Student: How does a nanobody grip a site that mixes an exposed strand backbone, charged side chains and small nonpolar patches? The target is a putative GNAT family N-acyltransferase from Burkholderiaceae.

Target sequence: MEWHCCEFEHLSSVDLYAILRARNAVLVVEDAHTHLDIDGKDADALHIFARVRDGNTVEIAAYARLLPGDDIDPEVVIDKVLTSEACRDDDTLERLIERALTAAHAAWPDVAVRTHVPAPRHAFYKRFGFRKAYGPYLEQGTPFIGLIRPVDRSAGALRNLLSRVASAPHASDTDTRTDSRVHNRLPTDTGVNR

Starting nanobody: EVQLVESGGGLVQAGGSLRLSCAASGFIYRILEADWYRQAPGKQRVVVASITLGGNIYYSNSVKGRFTISRDNAKNTVYLQMNSLKPEDTAVYYCAAWVQLSKREANEYWGQGTQVTVSS

A model of the two together, with the target as the first chain:
């Protein structure tokens, strides 16, 4: 299993195809959620992924997308979060979120992080320092919430949050499949999918 | 070009101590996370300790209280102090790190491994 954080233009065509195939298989098909997954935002994003080689085939064990903020919503967005079925009973999701957060802080220092998740996932993300910022709202009958992780202005505060993650029970593999974002409070596309 | 180089392995008697080092070479921004793994003969590779940039630490139950992970960010080096060594600690020890290469890119790298042998 090999972990990467890449800009879009540095993804090989093989890695890009594997990422998009994994997003389609998990976020659209497995989650049974019809949406435009390839949404035109990938070119401006950082792509966090773990890949597994099997001969000439590349499989994605874990993936998350980091989107930069804009003038209206300044937070970095974590979305398109997924793990492969083989990696849902281990610490892969916890490692993915930790690595996404460290990459986000490295690329955009002093910027808060935002994500949108099904309401049952709140406790998991709270362990990473996310707080509920808005919601609940319904997405195809599923209650979702918006979460924000505040800017950590000191190394001690980040250390304490990551210490809580490192001591946490193994993360549940539930709810990665319902992670599409739909607006219910904002008229613009300010949301994030998982 | 980026390499992790492990050192400090060897033969030691039970109850003894060893200090492993893992130094990143090449042009890097910094180490974001580092892990020590071990692989005993005929067994799967398992994590024994982890440390993040902020200094958050994890130990497996088999080494907790005996092993200490630490880092020196100025030297891009991670350490594993192994005390009260047991024959069961005999393995190849591997360093792995999540390394920031630029403001916006990172990769995971692995060292070649260093042998630790604890005689009874």
């Amino acid at each position: 299993m090999e972990w990467h954080c890449c800009e879009f233009e540095h993804l090989s065509s093989v890695d890009l195809y594997a990422i998009l195939r994994a997003r389609n298989a998990v976020l659209v098909v497995e989650d049974a959620h019809t949406h435009l997954d390839i949404d035109g935002k990938d070119a401006d994003a950082l792509h966090i992924f773990a890949r597994v080689r099997d001969g000439n085939t590349v499989e994605i064990a874990a993936y998350a997308r980091l989107l930069p903020g804009d003038d209206i919503d300044p937070e970095v967005v974590i979305d398109k979060v997924l793990t492969s079925e083989a990696c849902r009973d281990d610490d892969t999701l916890e490692r993915l979120i930790e690595r996404a957060l460290t990459a986000a802080h490295a690329a955009w220092p002093d910027v808060a992080v935002r994500t949108h998740v099904p309401a049952p996932r709140h406790a998991f993300y709270k362990r990473f320092g996310f707080r509920k910022a808005y919601g609940p709202y319904l997405e195809q009958g599923t209650p979702f919430i918006g979460l924000i992780r505040p800017v950590d202005r000191s190394a001690g505060a980040l250390r304490n949050l990551l210490s809580r993650v490192a001591s946490a029970p193994h993360a549940s593999d539930t709810d990665t499949r319902t992670d599409s974002r739909v607006h219910n409070r904002l008229p613009t596309d300010t949301g994030v999918n998982r | 070009e980026v390499q992790l180089v492990e050192s400090g392995g060897g033969l030691v008697q039970a109850g003894g101590s060893l200090r492993l080092s893992c130094a990143a070479s090449g042009f890097i921004y910094r180490i974001l996370e580092a892990d020590w793994y071990r692989q005993a003969p005929g067994k799967q590779r398992v994590v024994v300790a982890s440390i993040t940039l902020g200094g958050n630490i994890y130990y497996s139950n088999s080494v907790k209280g005996r092993f200490t992970i630490s880092r020196d960010n100025a030297k891009n080096t991670v350490y594993l102090q192994m005390n009260s060594l047991k024959p069961e600690d005999t393995a190849v020890y591997y360093c792995a790190a999540w390394v920031q290469l630029s403001k916006r890119e990172a990769n995971e790298y692995w060292g070649q491994g260093t042998q630790v042998t604890v005689s009874s």

Tutor: It has to make up for the water it displaces from polar groups while fitting the nonpolar surface. All structures and outcomes here are computed predictions, with no binding measured. Numbering runs sequentially along each chain, without an antibody scheme. At the start, the binder's CDR3 loop pairs with the target strand at W3 and C5, while binder E33 and D35 form salt bridges with R99 and R95 on a target helix.

Student: Binder A106, in CDR3, makes a backbone hydrogen bond with target C5. What does A106H do?

Tutor: The design is expected to bind about as well, so the start remains the running best. Histidine keeps that bond and rests against target C5 and A103, but the pose shifts and binder E105 loses its hydrogen bonds to target E7 and H10. Gains and losses may cancel.

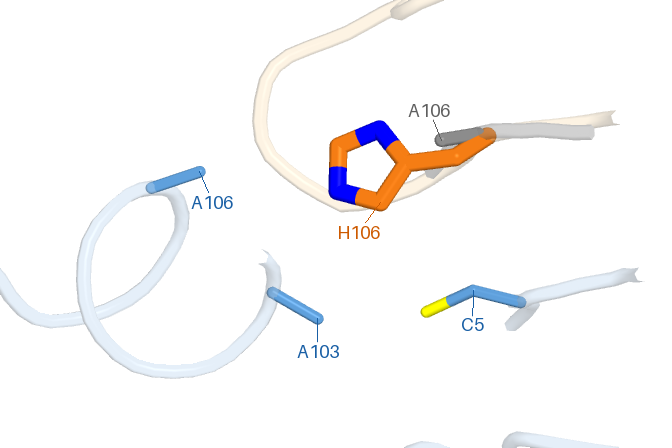
A106H near target C5, A103 and A106, with the old side chain gray, the new one orange and target residues blue. Each close-up shows one of several predicted models, with close polar atoms joined by dashes; the description keeps to bonds found in a majority of the models.

Student: Binder N56 in CDR2 lies against target L162, and N107 in CDR3 hydrogen-bonds to target H4. What about N56T with N107Y?

Tutor: That is expected to be a weaker binder. Threonine only grazes target S154, G156 and A157, while tyrosine lies against target H4 and C6 without the hydrogen bond. Losing that bond may matter, but the two mutations cannot be judged separately.

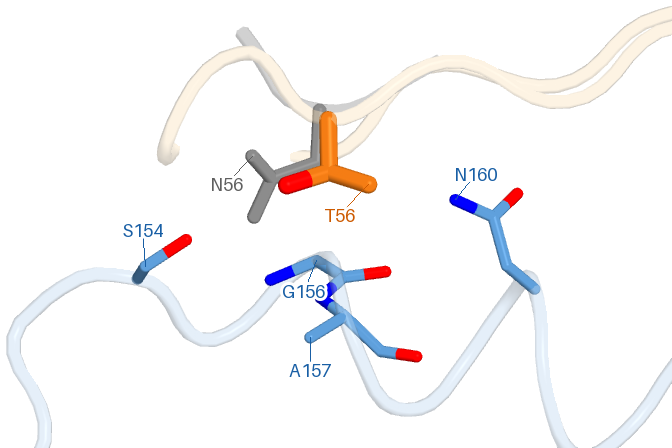
N56T near target S154, G156, A157 and N160, with the old binder laid onto the new pose.

Student: Binder E108 in CDR3 pairs its backbone with target W3 and forms a salt bridge with target R99. How does E108D fare?

Tutor: A weaker binder is expected. The design has no reliable pose, so its contacts cannot explain why. Aspartate keeps the charge but is one carbon shorter, which makes lost reach a reasonable guess.

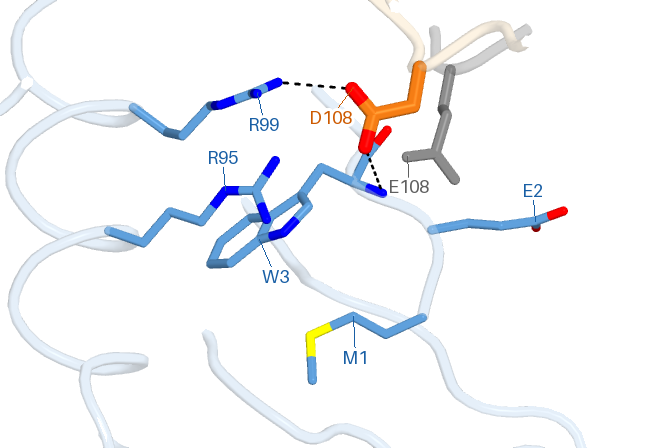
E108D with target M1, E2, W3, R95 and R99.

Student: Binder R104 in CDR3 touches target E7 and L46, with a salt bridge to E7. What follows from R104F?

Tutor: This design is expected to be a stronger binder and becomes the running best. Phenylalanine still touches both residues and also reaches target A107 and W108. Covering this largely nonpolar patch with a ring probably outweighs losing the salt bridge and binder E105's hydrogen bonds.

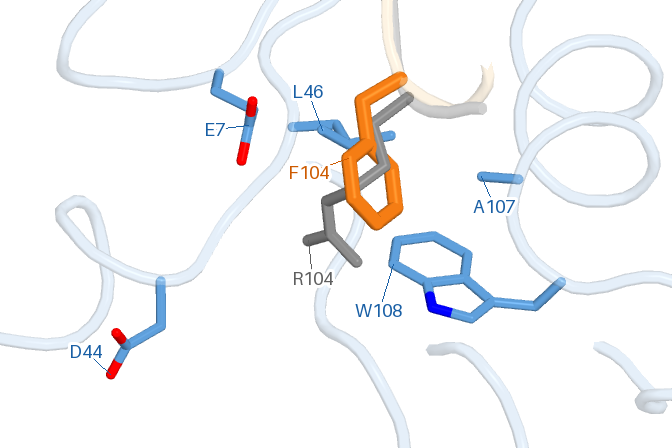
R104F among target E7, D44, L46, A107 and W108.

Student: Neither I57 nor Y58 in the binder's CDR2 touches the target steadily. What happens with I57F and Y58R?

Tutor: Together they are expected to give a stronger binder, and both join the running best. R58 forms a salt bridge with target E98, F57 makes no steady contact, and the shifted pose brings binder L53 onto target L101 and T102. The charge pair is a plausible cause, though neither mutation appears alone.

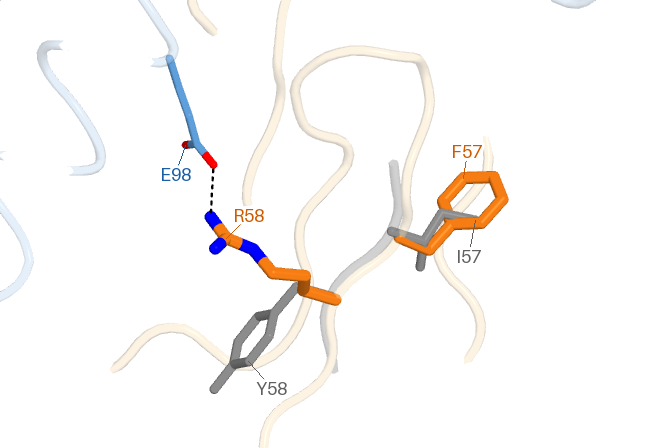
Y58R and I57F with target E98, with the old binder laid onto the new pose.

Student: Binder N107 still hydrogen-bonds to target H4. What about N107T?

Tutor: Expect a weaker binder. Threonine only brushes target W3 and H4, perhaps because its hydroxyl has less reach than the amide. The pose also shifts, adding some contacts but pulling binder L32 off target A106, among other losses.

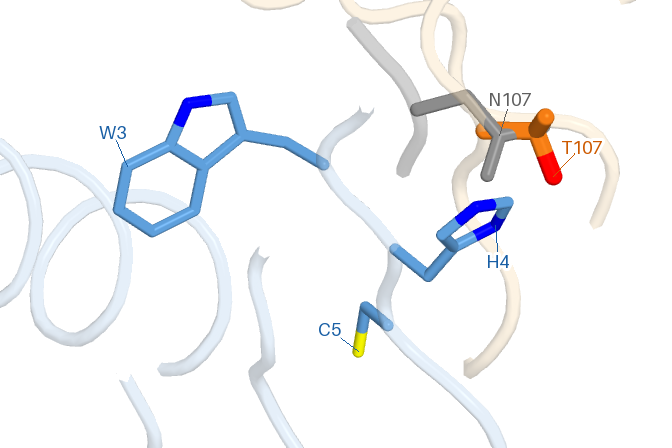
N107T beside target W3, H4 and C5.

Student: Binder L53 rests on target L101 and T102. How does L53I compare?

Tutor: Predicted binding is essentially unchanged, and the running best keeps leucine. Isoleucine touches the same two residues, suggesting that either nonpolar shape fits.

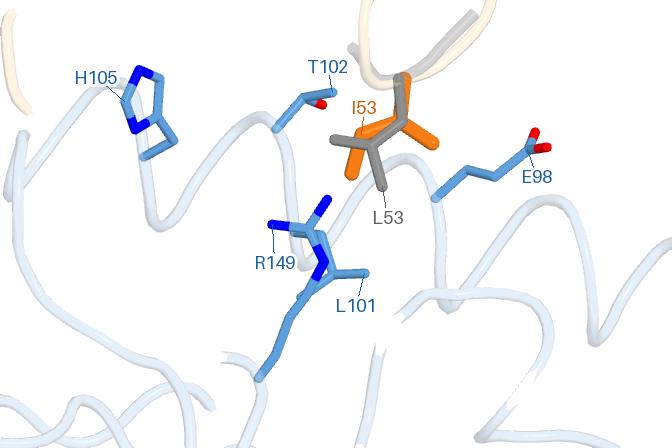
L53I with target E98, L101, T102, H105 and R149.

Student: Binder F104 covers target E7, L46, A107 and W108. What does reverting it with F104R do?

Tutor: The result is expected to be a far weaker binder. Arginine touches E7 and L46 but loses A107 and W108, and the original salt bridge does not return. This supports the inference that covering the nonpolar patch matters.

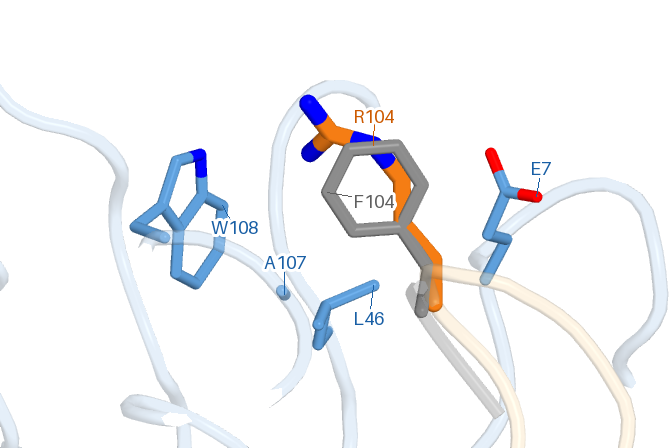
F104R with target E7, L46, A107 and W108.

Student: Binder L53 contacts target L101 and T102, and K103 in CDR3 contacts target A107. What about L53S with K103R?

Tutor: The pair is expected to make a weaker binder. Serine keeps T102 but loses L101, while arginine adds a hydrogen bond to the backbone of target A107. Lost nonpolar contact may be responsible, though neither mutation is isolated.

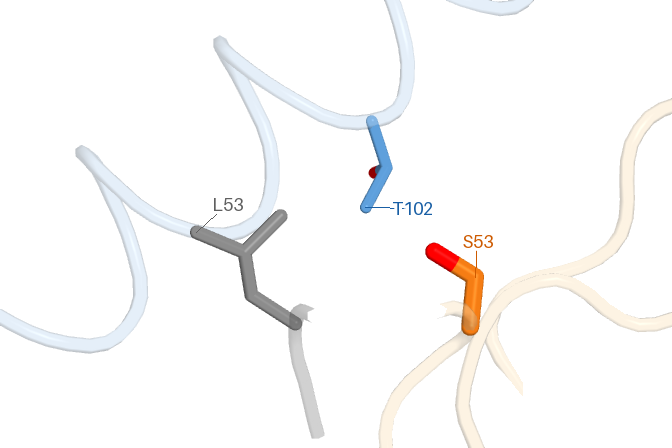
L53S beside target T102, with the old binder laid onto the new pose.

Student: Binder A106 has its backbone bond to target C5. How does A106F turn out?

Tutor: A stronger binder is expected, and this becomes the running best. Phenylalanine keeps the bond and settles against C5, A103 and A106 of the target. Histidine reaches only the first two in the earlier design, so a larger, less polar ring may better fill the space between strand and helix.

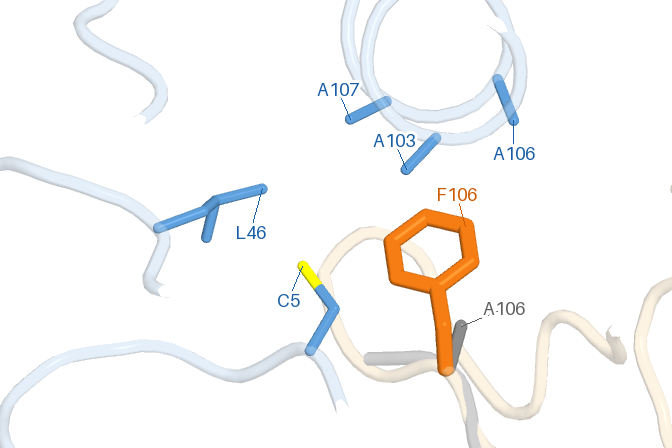
A106F with target C5, L46, A103, A106 and A107.

Student: Binder L32 in CDR1 lies on target T102 and A106. What does L32I do?

Tutor: It is expected to be a weaker binder. Isoleucine keeps only T102, and binder W98 loses a hydrogen bond to the backbone of target R99. Branching closer to the backbone probably fits this spot less well.

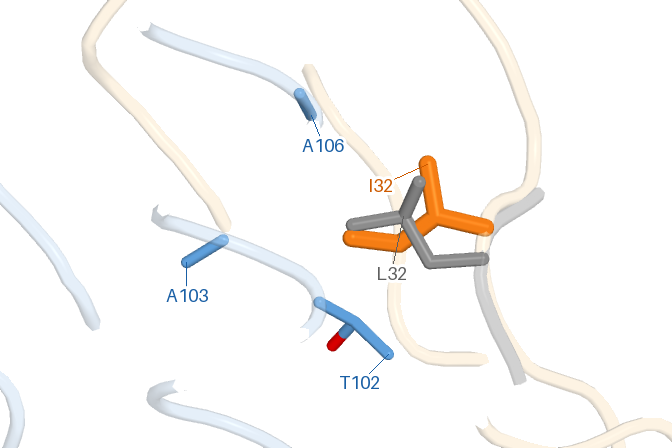
L32I with target T102, A103 and A106.

Student: With F106 in the binder, N107 still bonds to target H4. What does N107T do now?

Tutor: This time the design is expected to be neither stronger nor weaker, and asparagine stays. Threonine again only skims target W3 and H4, but the pose holds. Perhaps F106 steadies the loop enough to make the hydrogen bond less important.

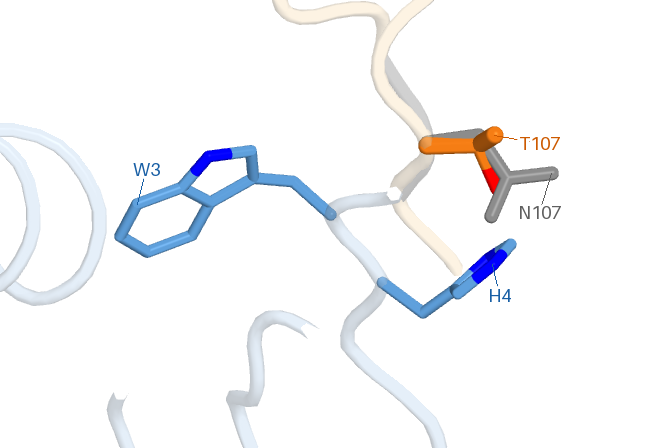
N107T beside target W3 and H4.

Student: Binder T52 in CDR2 makes only glancing contact with target E98. And T52P?

Tutor: That design is expected to bind more weakly. Proline touches E98 just as lightly, so the local contacts do not explain it. The pose shifts, possibly because proline constrains the loop's backbone.

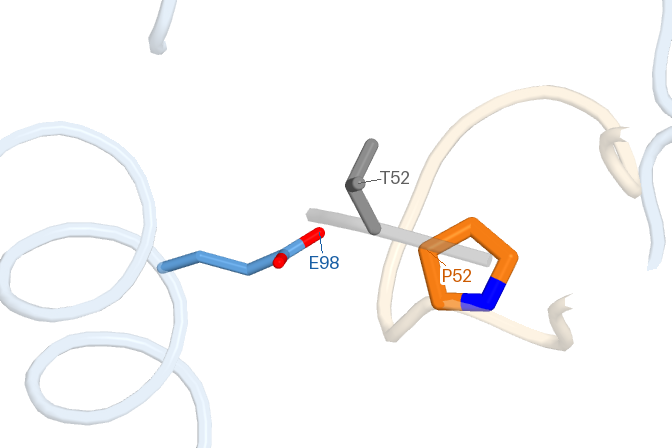
T52P near target E98.

Student: Binder L32 still sits on target T102 and A106. What about L32F?

Tutor: A far weaker binder is expected. The ring touches both residues, but the pose moves, separating binder E33 from target T102 and binder L53 from target L101, and breaking R58's salt bridge with target E98. The extra bulk seems to displace neighboring contacts.

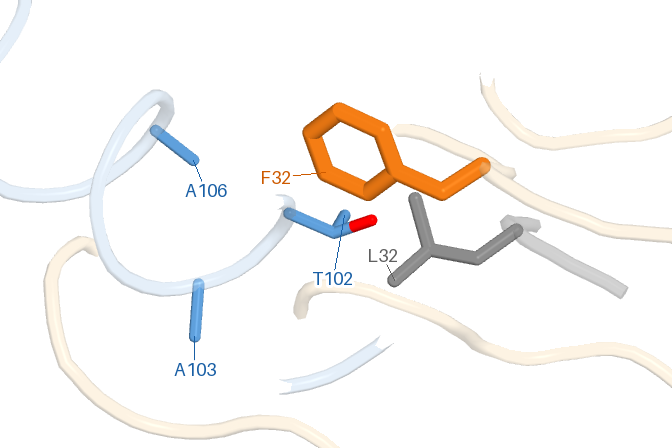
L32F with target T102, A103 and A106.

Student: Binder R30 in CDR1 just grazes target A106. What comes of R30G?

Tutor: Expected binding stays about level, so the running best keeps arginine. Glycine makes no steady contact, which suggests that this side chain contributes little.

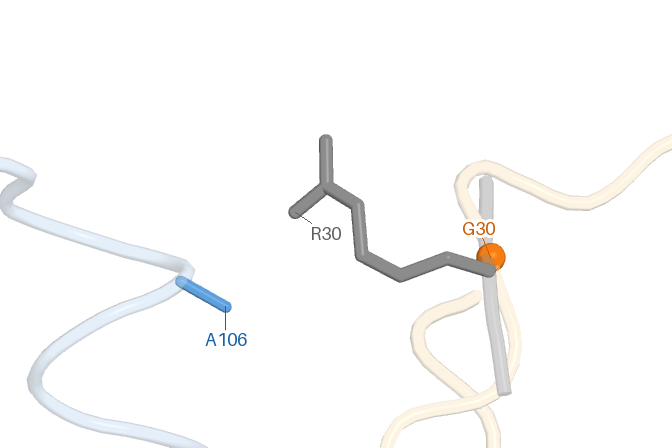
R30G near target A106.

Student: Which design is best overall?

Tutor: The one carrying I57F, Y58R, R104F and A106F. It is expected to be a far stronger binder than the start, and its interface is predicted with confidence.

Its sequence: EVQLVESGGGLVQAGGSLRLSCAASGFIYRILEADWYRQAPGKQRVVVASITLGGNFRYSNSVKGRFTISRDNAKNTVYLQMNSLKPEDTAVYYCAAWVQLSKFEFNEYWGQGTQVTVSS

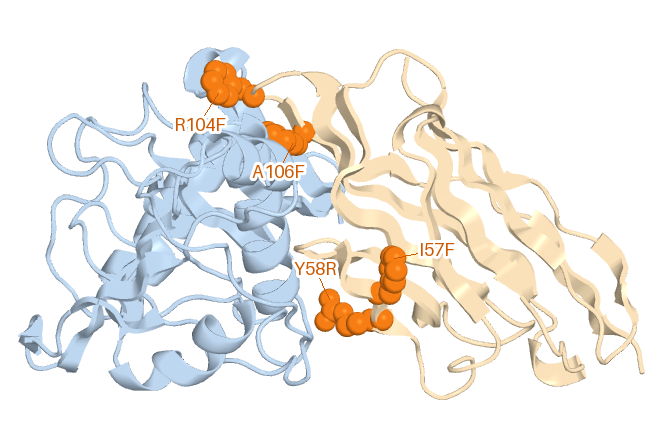
The whole final complex, with the target pale blue, the binder pale orange and side chains that differ from the start as orange spheres.

Student: What does this target want from a binder?

Tutor: The predictions favor a CDR3 that pairs with the target strand through the backbone at binder positions 106 and 108, with nonpolar rings alongside. Binder F104 covers target L46, A107 and W108, while F106 spans strand and helix, as does the unvaried W98.

Along the helix, they favor leucine at binder 32, leucine or isoleucine at 53, and complementary charges: binder E33, D35 and E108 facing target R95 and R99, and probably R58 facing target E98. Asparagine is the safer choice at binder 107, though threonine is tolerated beside F106.

They argue against arginine at binder 104, aspartate at 108, proline at 52, and isoleucine or especially phenylalanine at 32. N56T with N107Y and L53S with K103R are disfavored as pairs.